# Reading a modelled antibody interface on a bacterial toxin, one replacement at a time

The target is a bacterial toxin, shown here as a 97-residue chain that may be only one domain of the full protein. The binder is an antibody Fv, a heavy and a light variable domain. Prefixes H: and L: mark binder residues; target residues carry no prefix. Numbering runs sequentially along each chain.

Target sequence: MLDFEEVINADFECSEEKNDWLKRTRRLSFEGAVRHIRQREILDADDHPNQERYPGQVMIVVNIENYAHLVPAVKTGSGYFLKTVIPSRKATRDYLR

Starting antibody, heavy then light: VH: QVQLVQSGAEVKKPGSSVKVSCKASGGTFEKSYFIWVRQAPGQGLEWMGRISAKSGTTNYAQKFQGRVTITADKSTTTAYMELSSLRSEDTAVYYCARFEYGLLLPYFLDWGQGTLVTVSS VL: DIQMTQSPSTLSASVGDRVTITCRASQSISILLAWYQQKPGKAPKLLIYKASKLSSGVPSRFSGSGSGTEFTLTISSLQPDDFATYYCQQEFSIPYTFGQGTKLEIK

Modelled complex:
């Protein structure tokens, strides 16, 4: 289990191309996810559950407007590189219902 | 039956140290966090610190920073908590707990039976 | 450190009563709150984690709710086995502080 205070205060990096895709396709953004993280709306944060497929990755679970979102990331020096933002029905049920 | 067995009660003098052991049986040691919590007589629960058995990473409550050392030994499946510079205020029952956790998984949490440490002159 | 304040400190109730215990955090902890039951001379027992999730083997008369800074533990119909001390604990920020406890006594 990650230190949530460390995650809240971390530096966040992302792909600009992926961020544009999130805005067009899912009406989401990394800056939106980061805003909710900094507002202490973390539901969970730990190693990615599938380490075989995603070795060394972590998963941040964040509440965005009463819906859980999965944020896979790779740890960097002082923070995280965010891979994507995924709305999750299962995580919403497991953490918010 | 408790799956965590702690070492027996101890009586210590002020200024000395105590090292409490917590032997785990069953489960997956490398997936566990070992947590130490104490409870002074008639008082509430106080979180002291934890260790990840996988990484060896420790986190301590600031109150105990510099006096507490938490370790884990894979080969014996045993966690330890050492508290130094003991004072009478450190008289308490010391509990270990084993926390197995994965993202999107239910919590699994076991407690040891507690170890009474009495600090008196 | 995040302070956890429980109320009431002591609660007297009868078997069959509906009991509510509250816990307030000094700052938002999202849903990262656990509830424990402790009987004299015994280790604490996890009842609820993540504010509302029932731990394995815990009777369904126990329920938890809340998010942010205010949380409740509810026992829908009190049983003799439920007379104990109850603690909340936040799991957001190290140190993972406990509330001061609520002693539930038989009336």
């Amino acid at each position: 289990m990650l230190d949530f205070e460390e995650v809240i205060n971390a530096d966040f990096e992302c792909s600009e191309e992926k961020n544009d895709w999130l805005k067009r396709t899912r009406r989401l953004s990394f800056e939106g996810a980061v805003r909710h993280i900094r507002q202490r709306e973390i539901l969970d944060a730990d190693d990615h559950p599938n380490q075989e497929r995603y070795p060394g990755q972590v998963m941040i679970v964040v509440n965005i407007e009463n819906y859980a979102h999965l944020v896979p990331a790779v740890k960097t020096g002082s923070g995280y590189f965010l891979k994507t933002v995924i709305p999750s029905r299962k995580a919403t049920r497991d953490y918010l219902r | 039956q408790v799956q965590l067995v702690q070492s027996g009660a101890e009586v210590k003098k002020p200024g000395s140290s105590v090292k409490v052991s917590c032997k785990a049986s069953g489960g997956t040691f490398e997936k566990s966090y070992f947590i130490w919590v104490r409870q002074a007589p008639g008082q509430g629960l106080e979180w002291m610190g934890r260790i990840s058995a996988k990484s060896g990473t420790t986190n301590y409550a600031q109150k105990f920073q510099g006096r507490v050392t938490i370790t884990a030994d894979k080969s014996t499946t045993t966690a330890y908590m050492e508290l130094s510079s003991l004072r009478s205020e450190d008289t308490a029952v010391y509990y270990c707990a084993r926390f197995e956790y994965g993202l999107l998984l239910p919590y699994f949490l076991d407690w040891g039976q507690g170890t009474l440490v009495t600090v008196s002159s | 450190d995040i302070q956890m304040t429980q109320s009431p400190s002591t609660l007297s109730a009868s078997v069959g009563d509906r009991v509510t215990i509250t816990c307030r955090a000094s700052q938002s902890i999202s849903i990262l709150l656990a509830w424990y039951q402790q009987k004299p001379g015994k280790a604490p027992k996890l009842l609820i984690y993540k504010a509302s999730k029932l731990s394995s083997g815990v009777p369904s008369r126990f329920s938890g709710s809340g998010s942010g800074t205010e949380f409740t533990l509810t026992i829908s119909s009190l049983q003799p086995d439920d007379f104990a001390t109850y603690y909340c604990q936040q799991e957001f920020s190290i140190p993972y502080t406990f509330g001061q406890g609520t002693k539930l006594e038989i009336k």

The site combines the start of the target chain (M1 to I8), a loop at R40 to I42, strand residues L43 to D47 with M59 and V61, and a stretch near the end, K90 to R97. It is greasy in places, with F4, L43, M59, V61 and Y95, and acidic in others, with E5, D44, D46, D47 and D94.

In the starting model, H:L103 sits against the strands and H:L104 against A91 and Y95. The light chain covers F4, the R40 loop and the end of the chain. Structures and verdicts alike are computed from modelled interfaces; nothing here has been measured.

Each mutant is compared with the reference, the best design so far. A mutant predicted to be better becomes the new reference.

## L:S30R + L:S93G

L:S30R + L:S93G on the target: probable impairment, and a large one by prediction. The reference stays as it was.

In the reference, L:S30 hydrogen-bonds to the backbone of I42, and L:S93 bonds to and packs against E5. The mutant has no reliably modelled placement, so new contacts can't be read. Arginine is much bulkier than serine and brings positive charge near R40, while glycine has no side chain to offer E5. Either could plausibly hurt, and this pair can't separate them.

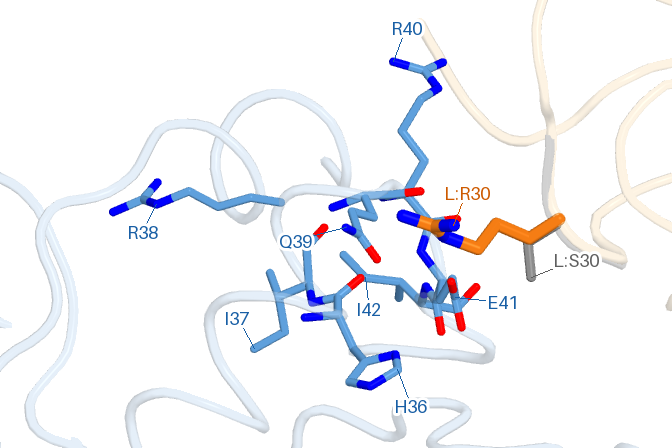
L:S30R laid onto the earlier design's pose, near R40, E41 and I42, with the old side chain gray, the new one orange and the target blue. Only one of the repeated predictions is pictured each time, with dashes for its possible hydrogen bonds; only those that persist from model to model count as bonds in the text.

## L:K53R

L:K53R: no real change in predicted binding. The reference is kept.

L:K53 sits in CDR-L2, over the end of the target chain. Its side chain hydrogen-bonds to the backbone of R93, D94 and R97 and packs against D94. Arginine recovers every one of these contacts. Both side chains are long and positively charged, which probably explains why they are interchangeable beside an acidic residue.

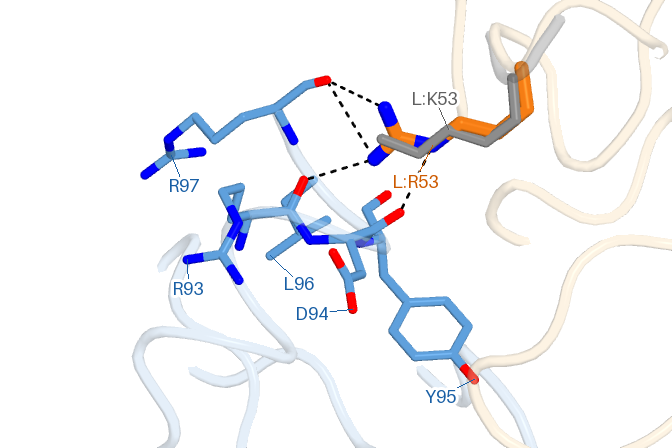
L:K53R beside R93, D94 and R97 of the target.

## L:I31Q

The short version for L:I31Q: likely much worse binding, according to the model. The replacement is dropped.

L:I31, in CDR-L1, packs against L43 and Y95, a greasy patch between the strands and the end of the chain. With glutamine there, the model finds no dependable arrangement of the complex. A likely reason is that a polar side chain is a poor match for a spot lined by leucine and tyrosine.

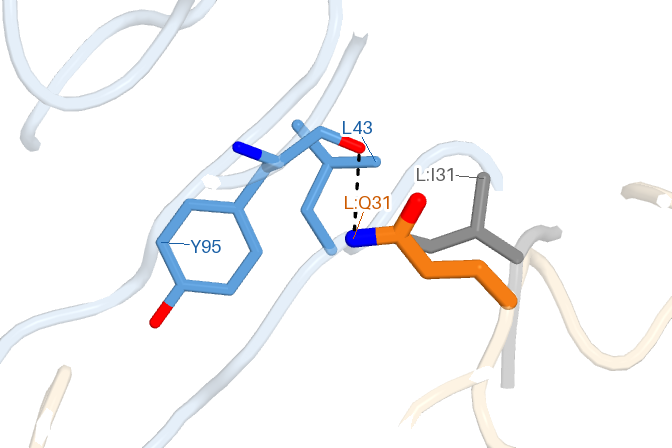
L:I31Q near L43 and Y95 of the target.

## H:A53L + L:S52K

The predicted outcome of H:A53L + L:S52K is a complex with the target that is more stable than the reference. Both replacements are carried forward.

H:53 has no steady target contact before or after. L:S52 only grazes R97, whereas L:K52 hydrogen-bonds to the backbone of L96 and R97 and packs on both. L:F92 also gains a backbone-to-backbone bond with F4. On the debit side, H:Y101 loses its bond to D44 and L:K53 its bond to the backbone of R97. Lysine's extra length plausibly accounts for the new reach, but the two replacements came together, so neither can claim the gain.

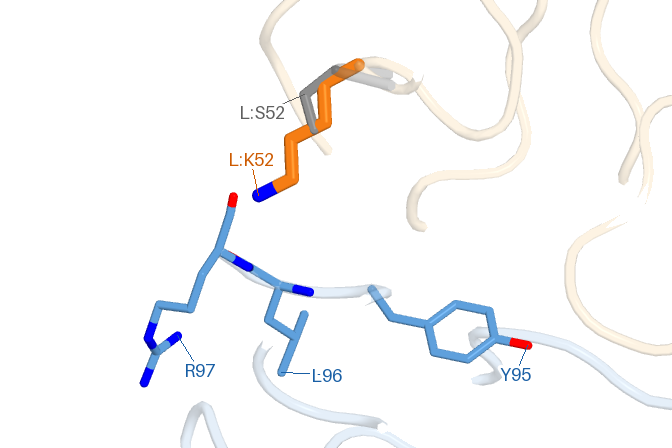
L:S52K near Y95, L96 and R97 of the target.

## H:Y107I

For H:Y107I, the predicted effect is neutral for binding. The reference stands.

H:Y107 is in CDR-H3 but has no steady contact with the target, and neither does isoleucine. Elsewhere, H:K54 forms a salt bridge with D47 and H:Y101 bonds to D44, while L:K52 no longer packs on L96. The contacts don't explain why these shifts leave the prediction level, though a position away from the target would be expected to matter little.

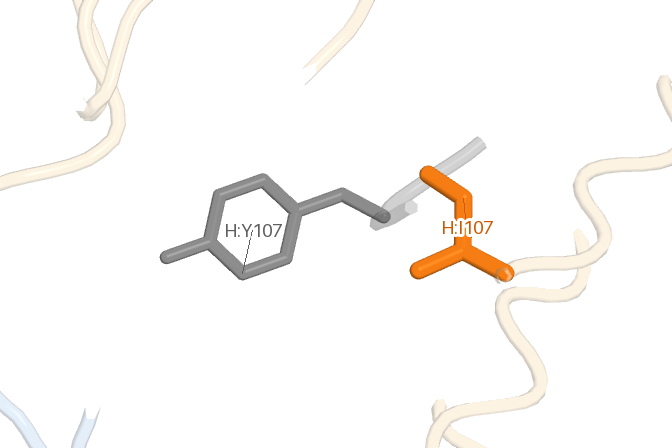
H:Y107I, with the old binder laid onto the new pose and no target residue close enough to be drawn.

## H:G102P + L:K50L

H:G102P + L:K50L on the target: probable impairment, again large in the prediction. Neither replacement is kept.

The backbone of H:G102 hydrogen-bonds to D46; proline merely grazes that residue. L:K50 packs on Y95, and leucine still does, but without lysine's positive charge near acidic D44. L:K52 also stops packing on L96. Proline's stiff backbone may be what costs the D46 bond, although the pair leaves the blame undivided.

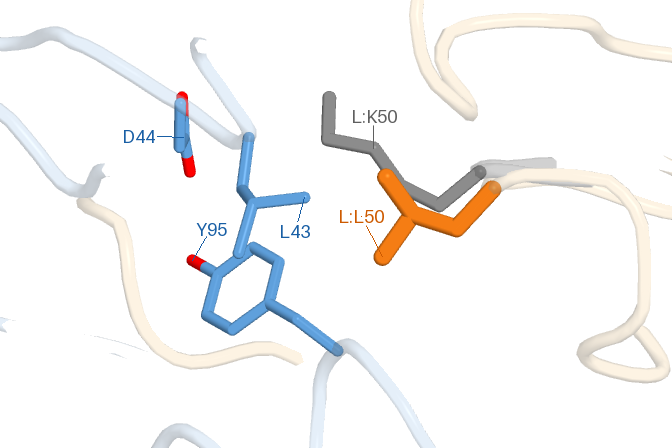
L:K50L near L43, D44 and Y95 of the target.

## L:I31P

L:I31P: a much worse binder, by prediction. The reference keeps its isoleucine.

Proline still packs on L43 but no longer on Y95. The damage extends to L:K52, which loses all its contacts with L96 and R97, while H:K54 gains a salt bridge with D47. Since proline is also nonpolar, greasiness alone doesn't seem to be enough here. Isoleucine's larger, more flexible side chain probably matters too.

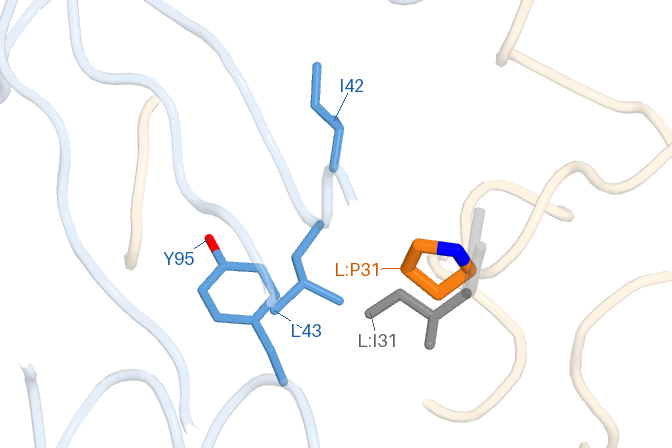
L:I31P near I42, L43 and Y95 of the target.

## H:Y107Q + L:E91M

The short version for H:Y107Q + L:E91M: likely no change in binding. The reference is retained.

H:107 stays clear of the target with glutamine, as it did with isoleucine. L:E91 barely reaches F4, and methionine adds only a brush with M1. Further off, H:K54 pairs with D47, H:Y101 bonds to D44 and L:L32 packs on L43, while L:K52 loses its packing on L96. Both replaced residues sit at the margin of the interface, which suits a flat result.

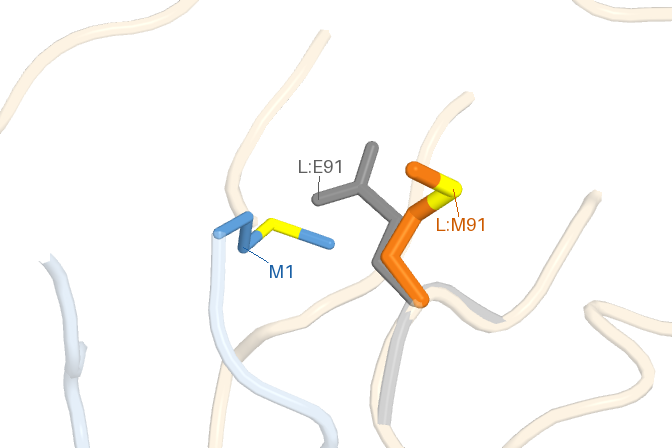
L:E91M near M1 of the target.

## H:L103I

The predicted outcome of H:L103I is a more stable complex with the target. Isoleucine is carried forward into the new reference.

H:L103 lies in CDR-H3 against the strands, packing on D44, A45, M59 and V61. Isoleucine keeps all four and adds D46 and P49. Around it, H:K54 forms a salt bridge with D47, H:Y101 bonds to the backbone of A45 and H:L104 packs on K90. The two side chains are equally greasy and equal in size, so the difference probably lies in their shape: isoleucine branches closer to the backbone.

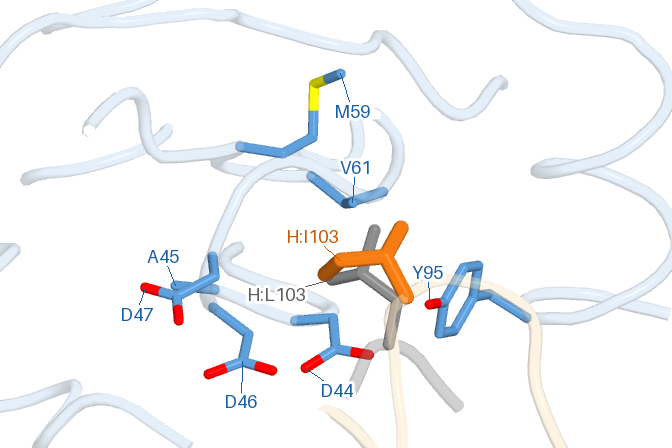
H:L103I among D44, A45, D46, M59 and V61 of the target.

## L:S30W

For L:S30W, the predicted effect is strongly unfavorable for binding. Serine stays.

This mutant tests position 30 alone. Serine's bond to the backbone of I42 is the contact at stake, and the model gives no trustworthy placement once tryptophan is there. Tryptophan is far larger than serine, so crowding against the R40 to I42 loop is a reasonable suspicion, and it would fit the arginine result as well.

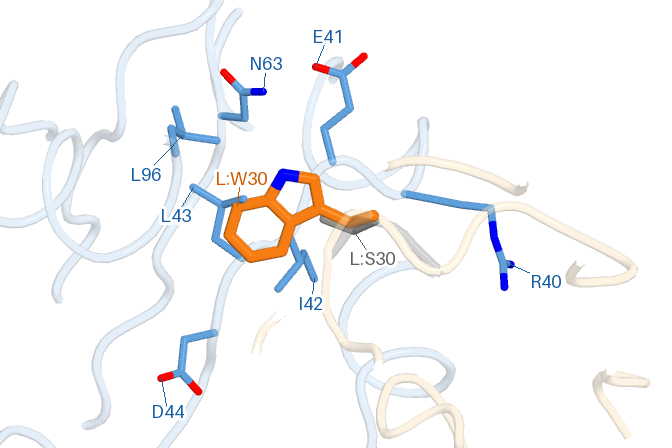
L:S30W laid onto the earlier design's pose, near R40, E41, I42 and L43 of the target.

## H:Y101H + L:L32M

H:Y101H + L:L32M on the target: probable improvement. Both replacements join the reference.

H:Y101 packs on M1 and D46 and bonds to the backbone of A45. Histidine gives those up for a hydrogen bond to D44 and packing against it. L:L32 packs on F4 and L43; methionine holds F4 and swaps L43 for M1. L:K53 also comes to pack on D94. Histidine is polar and can carry positive charge, which may suit acidic D44, but the gain belongs to the pair.

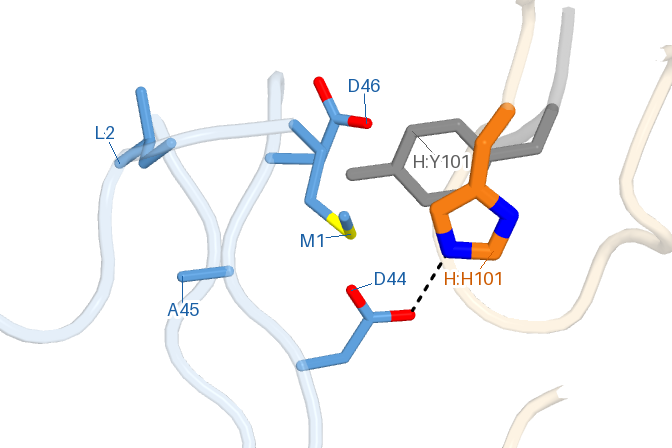
H:Y101H near M1, D44, A45 and D46 of the target.

## H:K31N + L:K52S

H:K31N + L:K52S: no clear change in predicted binding. The reference keeps both lysines.

H:31 has no steady target contact with either residue. L:K52 is different: serine gives up its bonds to the backbone of L96 and R97 and its packing on R97. In apparent compensation, L:K53 bonds to the backbone of R97. The lysine at L:52 therefore looks less essential than its contacts suggest, at least in this reference.

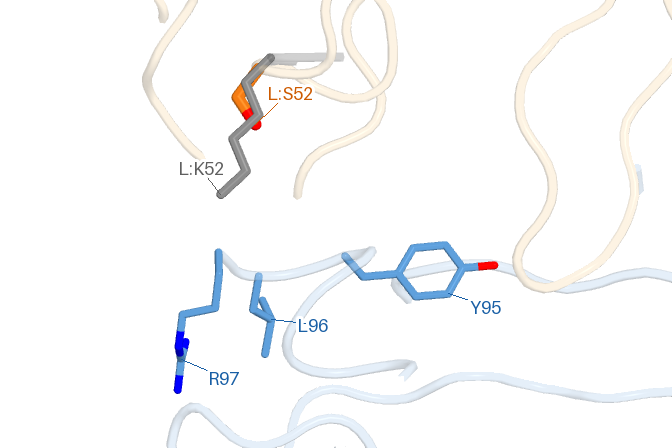
L:K52S near Y95, L96 and R97 of the target.

## L:S30A + L:F92I

The short version for L:S30A + L:F92I: likely worse binding. The reference is unchanged.

Alanine can't make serine's side-chain bond to the backbone of I42 and only skims R40 and I42. L:F92 packs on F4, I8 and R40 and shares backbone-to-backbone bonds with F4 and E5; isoleucine keeps just the packing on F4 and I8. H:R50 loses its bond to the backbone of M1, and L:Q27 its contacts with R40. New packing by L:M32 on I42 and L43, and by L:K52 on L96, doesn't offset this in the prediction. Losing a hydroxyl and an aromatic ring may both count, but their shares are unknown.

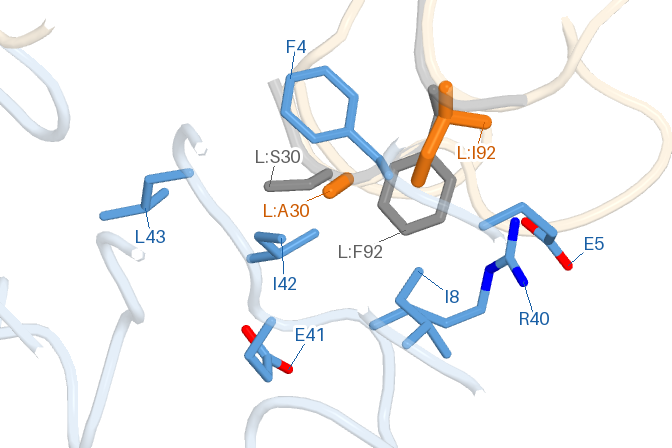
L:S30A and L:F92I near F4, E5, I8, R40 and I42 of the target.

## L:E91L + L:Y96H

The predicted outcome of L:E91L + L:Y96H is a complex with the target left essentially unchanged. The reference stays.

Leucine at L:91 packs on M1, which glutamate only grazed. Histidine at L:96 touches M1 lightly and loses tyrosine's faint contacts with L2 and D3. The backbone of L:I94 gains a bond to D3, while L:K50 loses one to the backbone of L43. These small trades may simply cancel.

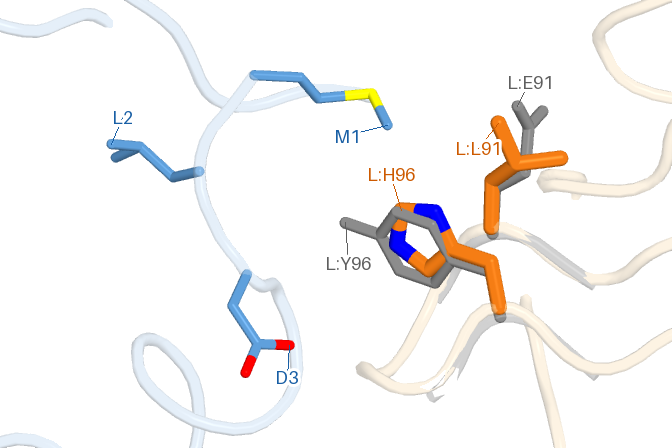
L:E91L and L:Y96H near M1, L2 and D3 of the target.

## L:Q27F

For L:Q27F, the predicted effect is neutral for binding. Glutamine remains in the reference.

L:Q27 hydrogen-bonds to R40 and packs on it. Phenylalanine can't form that side-chain bond and only skims the arginine. The prediction barely registers the loss, so this contact seems to add little, perhaps because it lies at the rim.

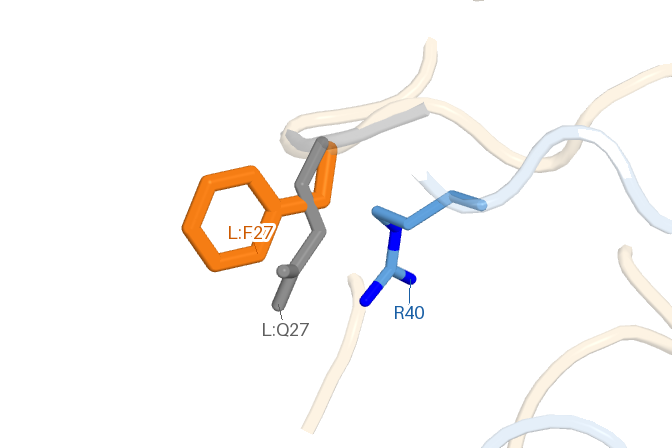
L:Q27F beside R40 of the target.

## H:K54Y + H:I103F

H:K54Y + H:I103F on the target: probable impairment. Both replacements are rejected.

H:K54 holds a salt bridge with D47, and uncharged tyrosine only brushes that residue. Phenylalanine at H:103 keeps P49, M59 and V61 and reaches L70, but loses D44, A45 and D46. A bulky ring may fit this strand surface less well than isoleucine, though the lost salt bridge could matter just as much.

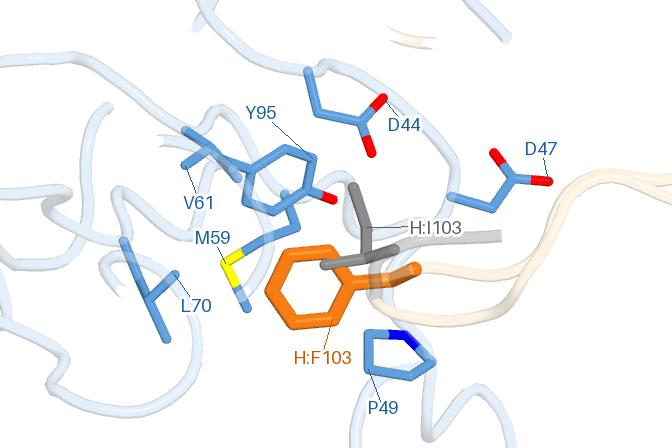
H:I103F near D44, P49, M59, V61 and L70 of the target.

## H:K54T + H:I103L

H:K54T + H:I103L: a worse binder, by prediction. The reference holds.

Threonine has no charge to pair with D47 and makes no steady contact. Leucine at H:103 packs on D44, D46 and M59 but gives up A45, P49 and V61. The second replacement reverses one that helped on its own, so it probably contributes here. How much the missing salt bridge adds isn't isolated.

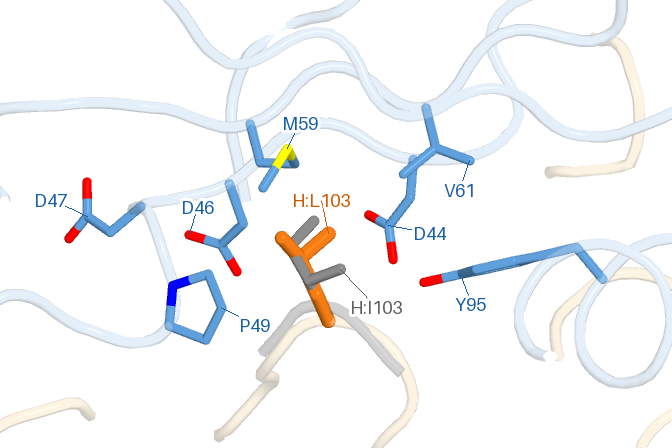
H:I103L near D44, D46, P49, M59 and V61 of the target.

## The design that comes out ahead

The overall best is the starting antibody with H:A53L, H:Y101H, H:L103I, L:L32M and L:S52K. It is predicted to bind far better than the start, and its modelled interface is a confident one. Whether it really binds is unknown.

Final antibody, heavy then light: VH: QVQLVQSGAEVKKPGSSVKVSCKASGGTFEKSYFIWVRQAPGQGLEWMGRISLKSGTTNYAQKFQGRVTITADKSTTTAYMELSSLRSEDTAVYYCARFEHGILLPYFLDWGQGTLVTVSS VL: DIQMTQSPSTLSASVGDRVTITCRASQSISIMLAWYQQKPGKAPKLLIYKAKKLSSGVPSRFSGSGSGTEFTLTISSLQPDDFATYYCQQEFSIPYTFGQGTKLEIK

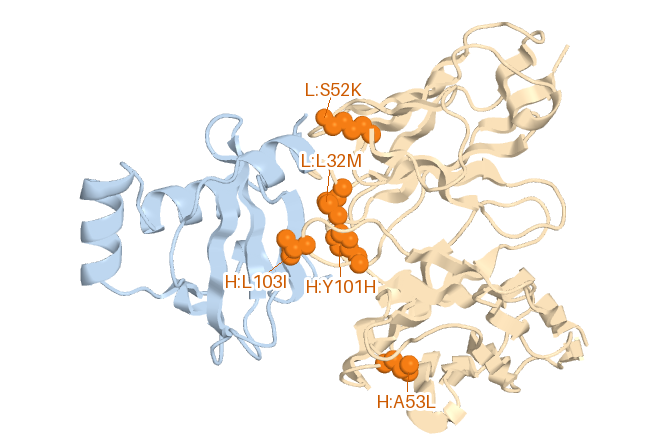
The whole final complex, with the target pale blue, the binder pale orange and the side chains that differ from the start as orange spheres.

## What this target wants from a binder

The predictions favor a compact, greasy side chain at H:103, against the strands. Isoleucine beats leucine when tested alone, and the mutants carrying phenylalanine or leucine there later also fall behind. At L:31, between L43 and Y95, they favor isoleucine over both polar glutamine and rigid proline.

L:30 calls for something small that can hydrogen-bond. Tryptophan alone is strongly disfavored, and the mutants containing arginine or alanine there also do worse, though each carried a second replacement. L:F92 is best kept for its broad contact with F4, I8 and R40, with the same caution about a shared result.

Positive charge suits the acidic parts of the site. At L:53, lysine and arginine serve equally well near D94. Lysines at H:54, facing D47, and L:50, facing D44, look worth keeping, but neither was tested alone. Histidine at H:101 looks promising beside D44, again as half of a pair. Proline at H:102 is a risk on the same terms.

Other positions look forgiving: H:107, away from the target, and L:27 and L:91, where contacts change with little predicted effect. L:52 belongs with them more tentatively, since lysine arrived in a better pair yet serine later cost nothing clear. The predictions favor leaving the greasy center and its charged neighbors intact, and exploring at these edges.